# Minibinder variants against the UPF0291 protein Bsph_1689

A phenylalanine on a helix marked the middle of the binding site on the target, UPF0291 protein Bsph_1689 from Lysinibacillus sphaericus. The site combined hydrophobic and charged helical surfaces with a short strand, against which an 84-residue minibinder set two helices and a strand of its own.

Target sequence: MLSKEKINRINELSAKAKNGQLTDEEAKERTALRKEYLDTFRATMRDTIENVKVVDAEGNDVTPEKVRQAKKNKFLN

Starting binder: SVDAIVERIMKLRIFLDEPPDTEDSPQQIRYLILIYLLIKYAEDFSKVDDNLLMDILEKISNGKINDDDFREDLKKLIKDIRSN

The two are predicted to dock like this:
């Protein structure tokens, strides 16, 4: 996941944008940090999802087939 | 329907073999995983708008999103996926 310092900076810049206080340089910084967060989210979740089990309200294992196959490949070694 | 899909997602329970190394709350982690599952396993339908996704991720990171807010964000994501 993105560092806490960068998440806090995104939140600060988004609050400034809401108040109309965002400079041109801060707008570029916000855009870059938001893209970095999104890229980090995709990368982190790609790794995390291989270790997930999904259960519905009735207790049935409804883990998507792609996740089951990724788990199998991991454990064959 | 979109509402039925959202309610099915909200009732899912997520178990992690290896919890992520993060300071996010369990609820924040749950929302992030549910969003990723929705996007990843719907990739045959369309791309998700990056700004919409990032706006939702910012709400989750702020920790001020509740289940009702999350339901509305899921509806937006599903509609965006279906439209593209």

All structures and outcomes were computed rather than measured, with each effect judged by comparing predicted interfaces. Each trial modified the incumbent, the best design so far, and its mutations were kept only if the variant ranked higher. Residues belong to the binder unless marked as the target's.

## Trial 1

F15I, L32K and Y41E were made together. F15 had paired with the backbone of target K53 and touched target V55, L32 had rested on target F41 and M45, and Y41 on target P64, K66 and V67. Once all three were in the sequence, predicted affinity was slightly higher, and the variant became the incumbent.

I15 kept the backbone bond, while E41 had no lasting partner. K32 covered the same residues as leucine, presumably with its hydrocarbon stem. No single mutation could be credited.

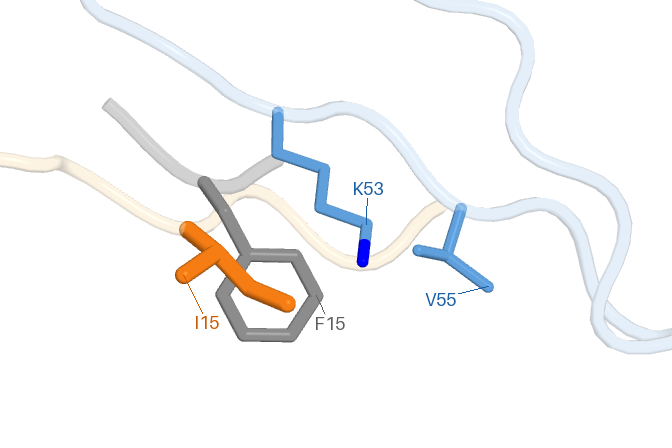
F15I near target K53 and V55, with the old side chain gray, the new one orange and target residues blue. Only one of the repeated predictions is pictured each time, with dashes for its possible hydrogen bonds; only those that persist from model to model count as bonds in the text.

## Trial 2

D17E lengthened a loop residue that had touched target N51 and hydrogen-bonded to its backbone. With this mutation on the binder, predicted affinity roughly matched the incumbent's. E17 kept both contacts and added a salt bridge to target K71, perhaps too exposed to water to be worth much.

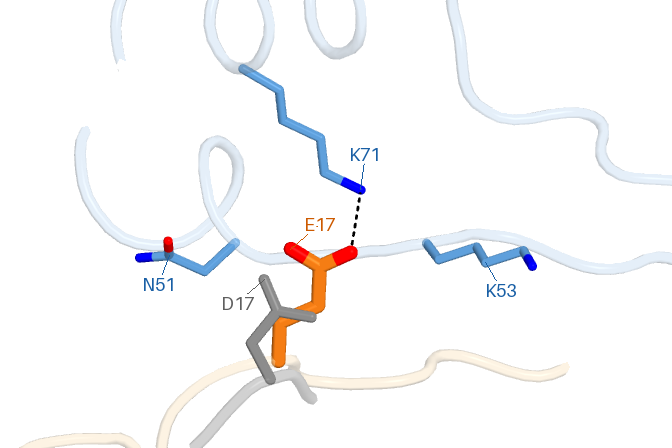
D17E with target N51, K53 and K71.

## Trial 3

E23Q, E43W and N51Y came next. Loop residue E23 had formed a salt bridge with target K4, E43 in helix 2 had lacked a regular partner, and N51 in helix 3 had made a backbone hydrogen bond to target R34. The predicted effect on binding was strongly detrimental.

The salt bridge disappeared, Y51 only grazed target R34, and W43 lay against target I49, K66, V67 and A70. The binder shifted, and Y36 left target M45 and I49. The added bulk may have displaced it.

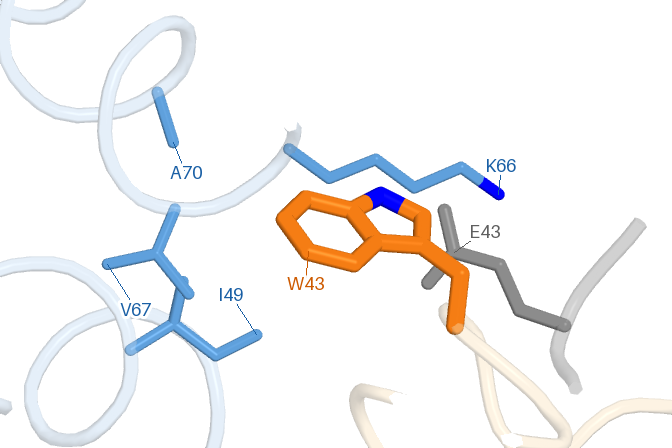
E43W with target I49, K66, V67 and A70, the old binder overlaid on the new pose.

## Trial 4

A42K replaced a helix 2 alanine that had made no consistent target contact. Once it was in place, affinity was predicted to be essentially unchanged. K42 reached target K74, where repulsion between like charges may have offset the added packing.

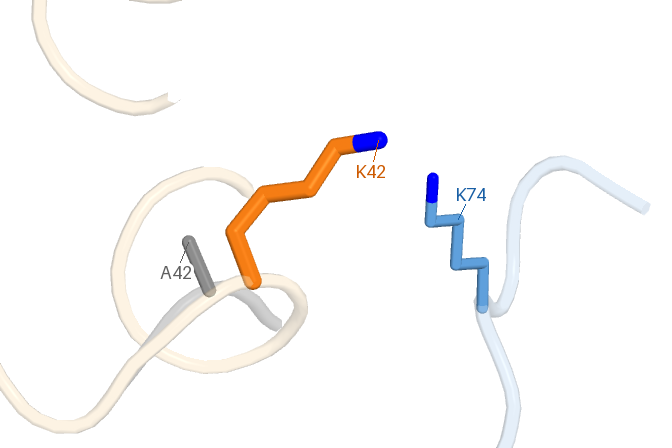
A42K beside target K74.

## Trial 5

N51Q extended the helix 3 residue that had made a backbone hydrogen bond to target R34. The variant's computed affinity was about level with the incumbent's. Q51 still hydrogen-bonded to that arginine, suggesting that either amide served.

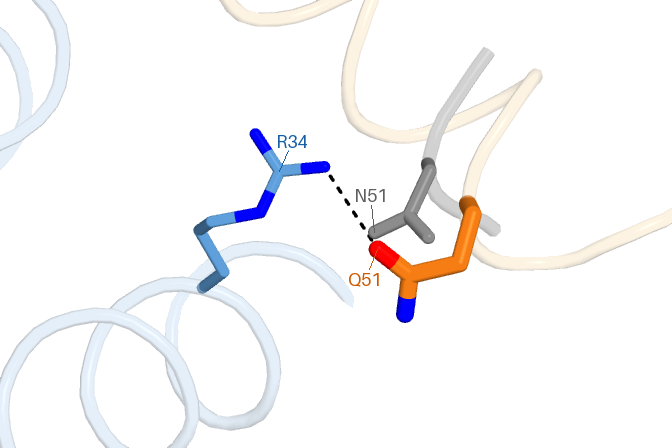
N51Q beside target R34.

## Trial 6

I14W, K40Q and E58N were combined. Strand residue I14 had touched target V52 and V54, and K40 had been unengaged. E58 in helix 3 had lain against target I10, hydrogen-bonded to target S14 and formed a salt bridge with target R34. The modelled effect on binding was detrimental.

Q40 reached target P64 and K66, but W14 kept only target V52, and N58 merely bonded to target N11. Backbone bonds at positions 15 and 17 also vanished. Disturbed strand pairing or the missing glutamate could explain the decline.

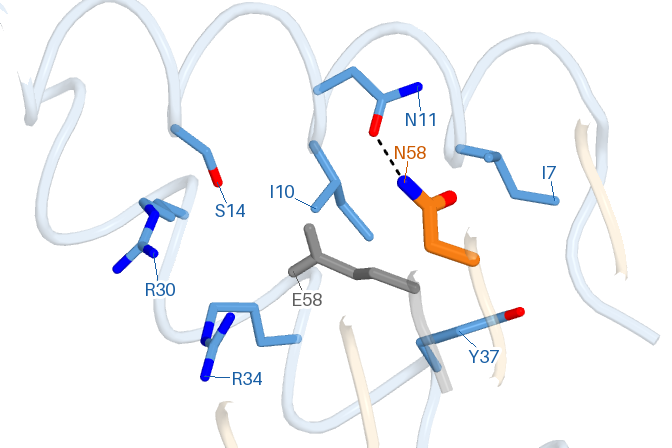
E58N with target I10, N11, S14 and R34.

## Trial 7

R8K and D17E accompanied E41Y, which restored the starting tyrosine. Neither R8 in helix 1 nor E41 in helix 2 had held a firm contact, while D17 had paired with target N51. Once these were in the sequence, predicted affinity was lower.

E17 bridged to target K71, but K8 and Y41 found no stable partner. The binder moved, separating K32 from target F41 and Y36 from target M45. Since D17E alone had been neutral, the other mutations or the combination were likelier causes.

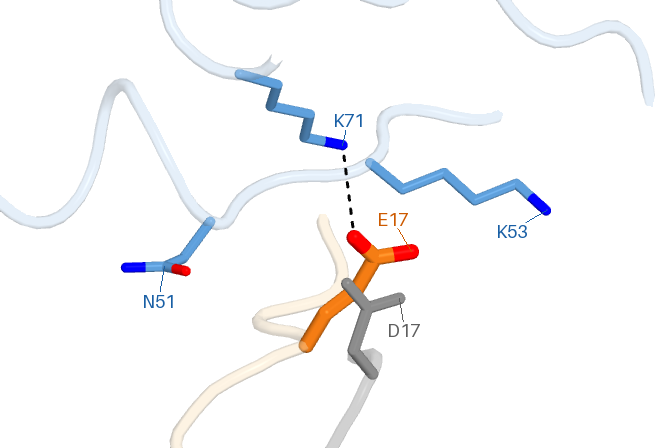
D17E alongside target N51, K53 and K71.

## Trial 8

D50Y replaced a helix 3 aspartate that had touched target L38 and formed a salt bridge with target R42. With tyrosine there, expected affinity approximately matched the incumbent's. Y50 lay along target R34, K35 and L38 and hydrogen-bonded to the backbone of the first two, apparently an even trade for the salt bridge.

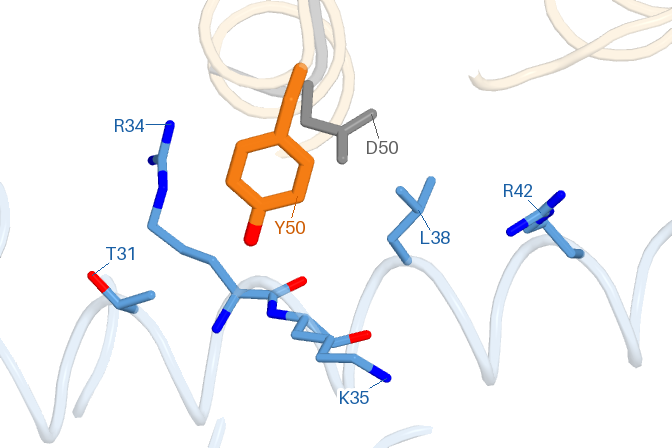
D50Y with target R34, K35, L38 and R42.

## Trial 9

L16P altered the strand, and K32L and I33D altered helix 2. L16 had contacted target V52, K32 target F41 and M45, and I33 target T48. The computed effect on binding was unfavorable.

The binder sat differently, with P16 and L32 only brushing the target, D33 disengaged, and Y36 off target M45 and I49. Proline suits strands poorly and aspartate is costly to bury, so either might have contributed.

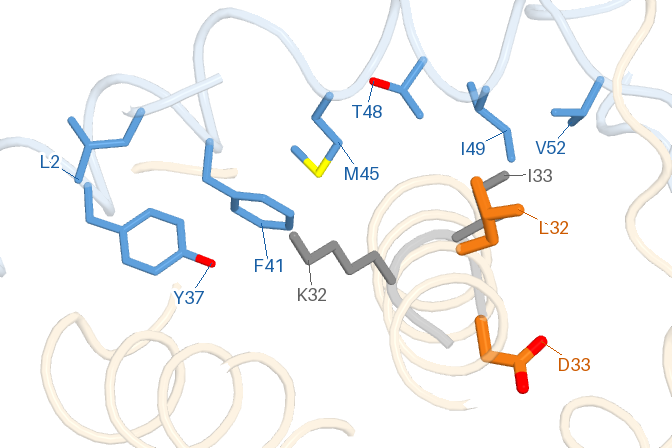
K32L and I33D with target F41, M45, T48, I49 and V52.

## Trial 10

K40M changed a helix 2 lysine that had lacked any persistent target contact. Once methionine was in place, predicted affinity was slightly higher, and the mutation was carried forward.

M40 nestled against target P64, K66 and V67 and made a backbone hydrogen bond to target K66. Elsewhere, D17 gained a salt bridge to target K71. A flexible, uncharged chain probably suited this partly hydrophobic patch better than a second lysine did.

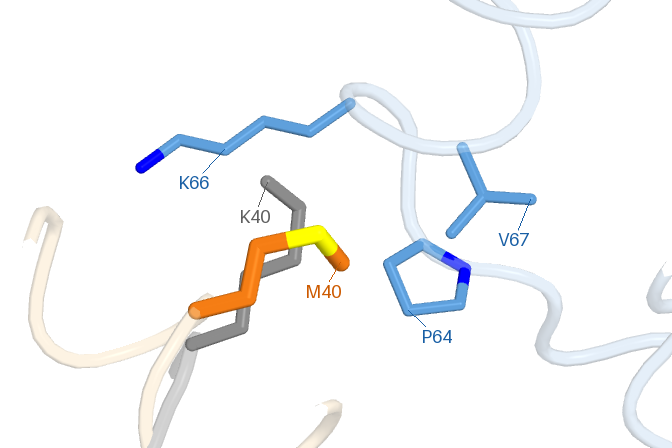
K40M with target P64, K66 and V67.

## Trial 11

R13L, D50Y and N51W were tried together. Strand residue R13 had paired with target V55, D50 had engaged target L38 and R42, and N51 had bonded to target R34. The variant's predicted affinity fell far below the incumbent's.

The binder could not be placed reliably, leaving no contacts to interpret. D50Y had been tolerated earlier, which cast suspicion on R13L, N51W or the combination.

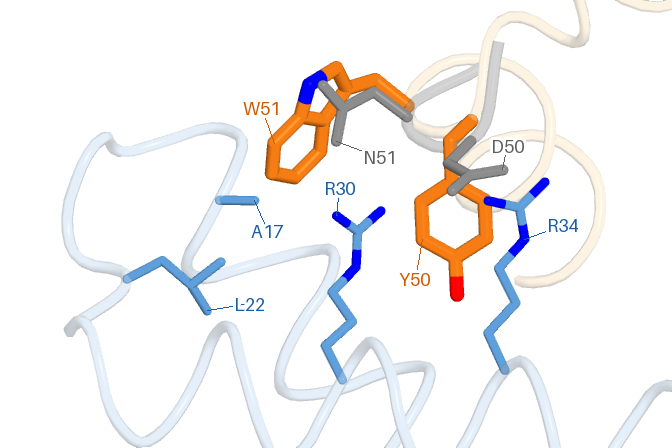
N51W and D50Y with target A17, L22, R30 and R34, the old binder overlaid on the new pose.

## Trial 12

D17E was tested again, now that D17 reached both target N51 and target K71. Its predicted effect on binding was about neutral. E17 reproduced the aspartate's contacts, so the extra length seemed to offer little.

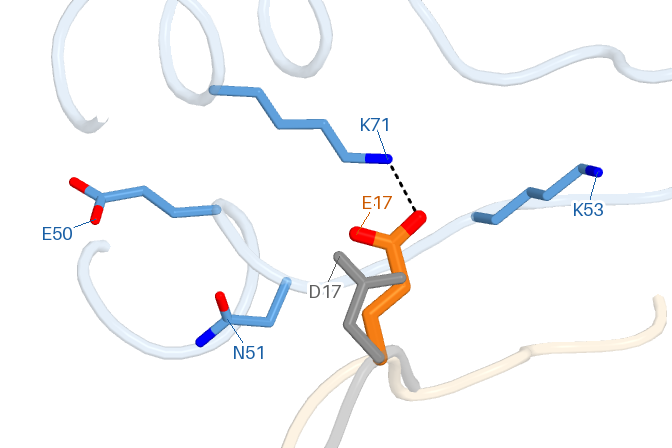
D17E with target E50, N51, K53 and K71.

## Trial 13

I33K, F45K and M54A changed hydrophobic residues in helices 2 and 3. I33 had touched target T48 and V52, F45 target F41 and R42, and M54 target R34 and Y37. Once all three were in the sequence, predicted affinity was much lower.

No trustworthy arrangement of the complex emerged. Loss of hydrophobic packing was a plausible cause, though each mutation's share was unknown.

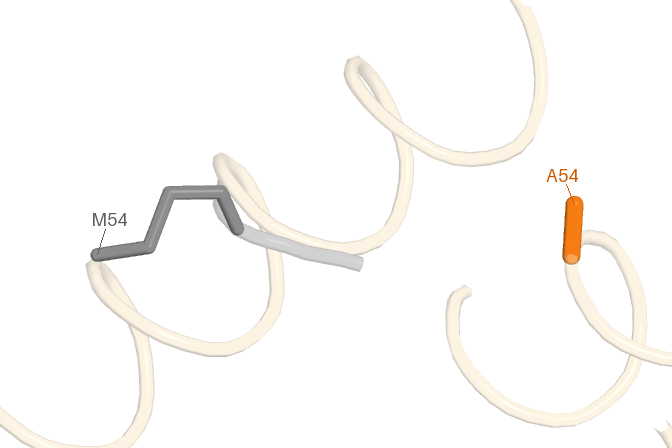
M54A, with the old binder overlaid on the new pose.

## Trial 14

K11F, D17S and E58Y followed. K11 in helix 1 had touched target A57, D17 target N51 and K71, and E58 target I10, S14 and R34. With these on the binder, modelled affinity decreased relative to the incumbent.

F11 stayed on target A57, S17 kept the backbone pairing, and Y58 turned to target I7 and N11. The salt bridges from positions 17 and 58 were gone, as was the bond from N62 to target N11, and any of these losses could have mattered.

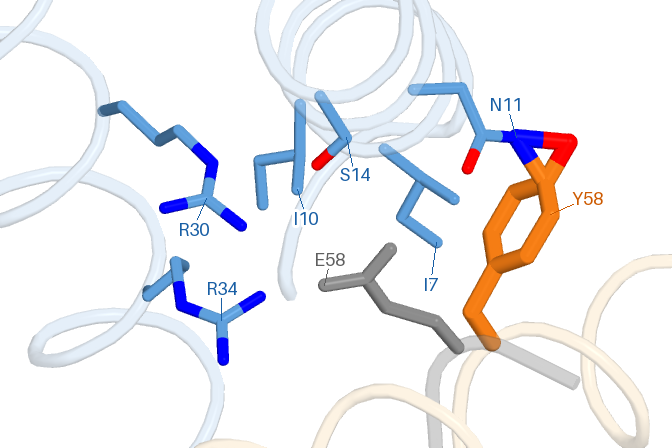
E58Y with target I7, I10, N11, S14 and R34.

## Trial 15

L12I, E18D and E23D all lay in loops. L12 had contacted target V54 and D56, E18 had skimmed target N51 and K74, and E23 had bridged to target K4. The expected effect on binding was roughly neutral.

I12 retained target V54, D18 settled against target N51, and D23 scarcely reached target K4. Small gains and losses probably balanced.

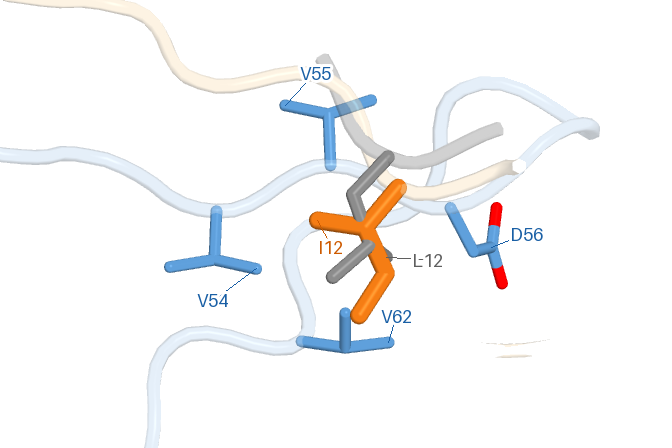
L12I with target V54, V55, D56 and V62.

## Trial 16

I15L in the strand joined L53W and M54W in helix 3. I15 had paired with target K53, L53 had touched target L38, and M54 target R34 and Y37. Once these were introduced, computed affinity was far lower.

L15 kept the pairing, and the tryptophans added contacts, W53 with target F41 and W54 with target I10. However, M40 left target P64, and the bonds from D17 to target K71 and from N51 to target R34 broke. Two adjacent large rings may have strained the overall fit.

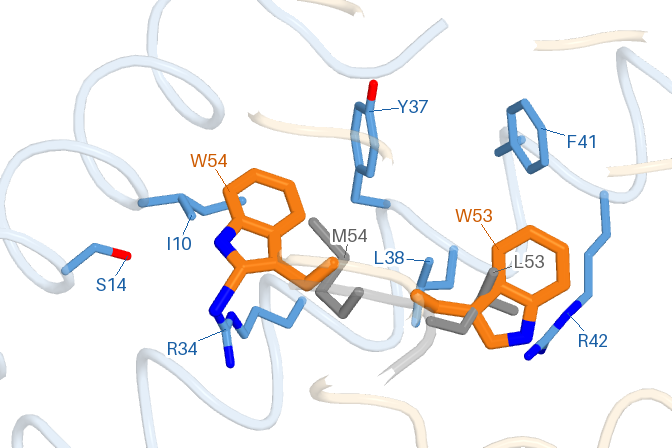
M54W and L53W with target I10, R34, Y37, L38 and F41.

## Trial 17

I14N put a polar side chain where isoleucine had rested on target V54. The variant's predicted affinity dropped below the incumbent's. N14 touched target V52 instead, and M40 lost both target P64 and its backbone bond to target K66. A branched hydrophobic residue likely supported the strand and matched these valines better.

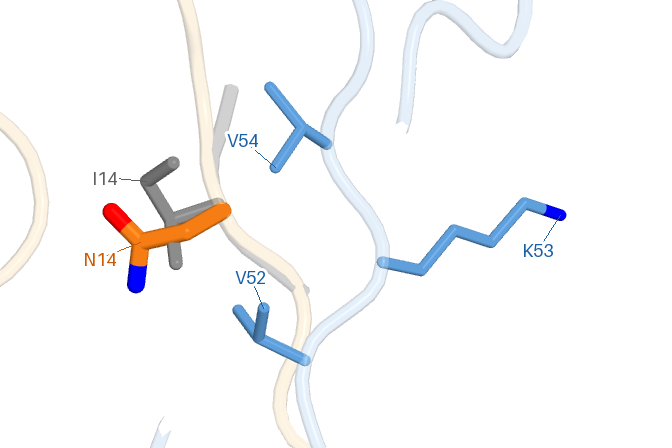
I14N with target V52, K53 and V54.

## Trial 18

M40F replaced the methionine lying against target P64, K66 and V67. The modelled effect on binding was detrimental. F40 kept target K66 and V67 and reached target I49 and A70, but gave up target P64 and its own backbone hydrogen bond. The rigid ring apparently fitted less well than a flexible chain.

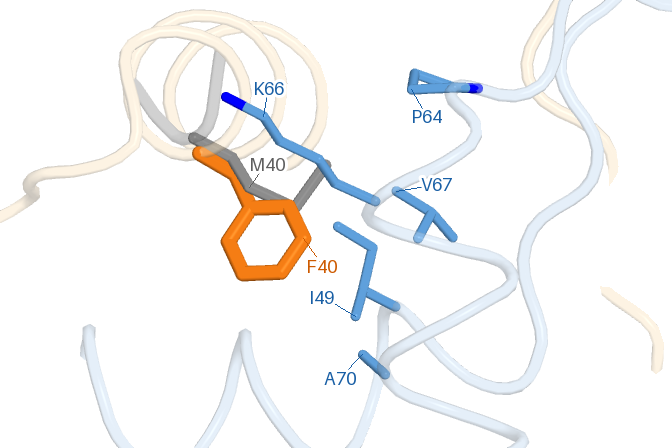
M40F with target I49, P64, K66, V67 and A70.

## Trial 19

D17E was combined with S46G and K79R. D17 had engaged target N51 and K71, whereas neither loop residue S46 nor K79 in helix 4 had a regular target partner. Once all three were in the sequence, predicted affinity was higher, and the variant became the incumbent.

E17 kept the same contacts, and G46 and R79 remained unengaged. New salt bridges linked E43 to target R42 and D44 to target K66. Glycine may have let the end of helix 2 adjust, but its role was not isolated, and D17E alone had been neutral.

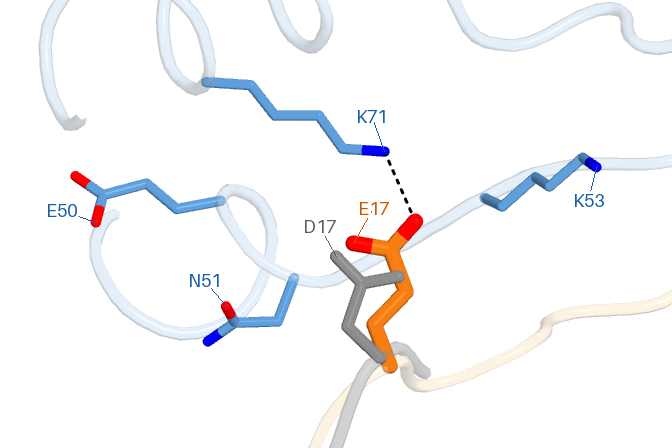
D17E near target E50, N51, K53 and K71.

## The final design

The best design came from trial 19 and carried F15I, D17E, L32K, K40M, Y41E, S46G and K79R. It ranked far above the start in predicted binding, and its interface was modelled with confidence.

Final binder: SVDAIVERIMKLRIILEEPPDTEDSPQQIRYKILIYLLIMEAEDFGKVDDNLLMDILEKISNGKINDDDFREDLKKLIRDIRSN

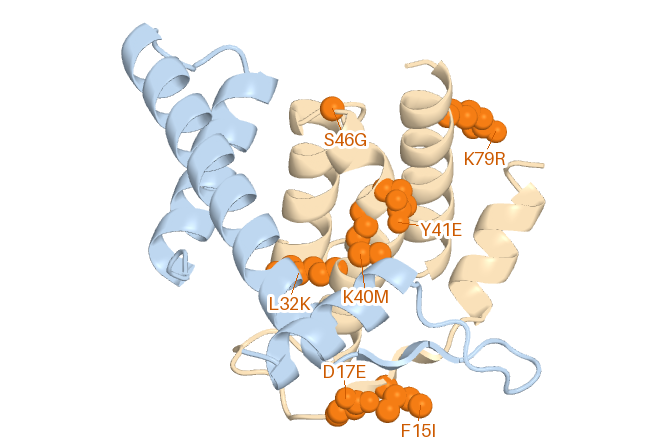
The whole final complex, with the target pale blue, the binder pale orange and side chains that differ from the start as orange spheres.

## What this target wants from a binder

The predictions favored a largely hydrophobic center, with K32, I33, Y36, L53, M54 and L57 covering target Y37, L38, F41, M45, T48 and I49. Beside it, the backbones of positions 13, 15 and 17 paired with target V55, K53 and N51. Single mutations gave the clearest preferences: isoleucine over asparagine at 14, against target V54, and methionine over lysine or phenylalanine at 40, against target P64, K66 and V67.

Around this center, the favored design set acidic side chains against target R34, R42, K66 and K71. Position 17 accepted aspartate or glutamate, 50 aspartate or tyrosine, and 51 asparagine or glutamine. Glutamate looked worth keeping at 58, although it was only ever replaced alongside other mutations.

With the same caveat about grouped mutations, the predictions argued against proline or tryptophan in the strand, charges at 33 or 45, alanine at 54, and large aromatic rings at 43, 51, 53 or 54.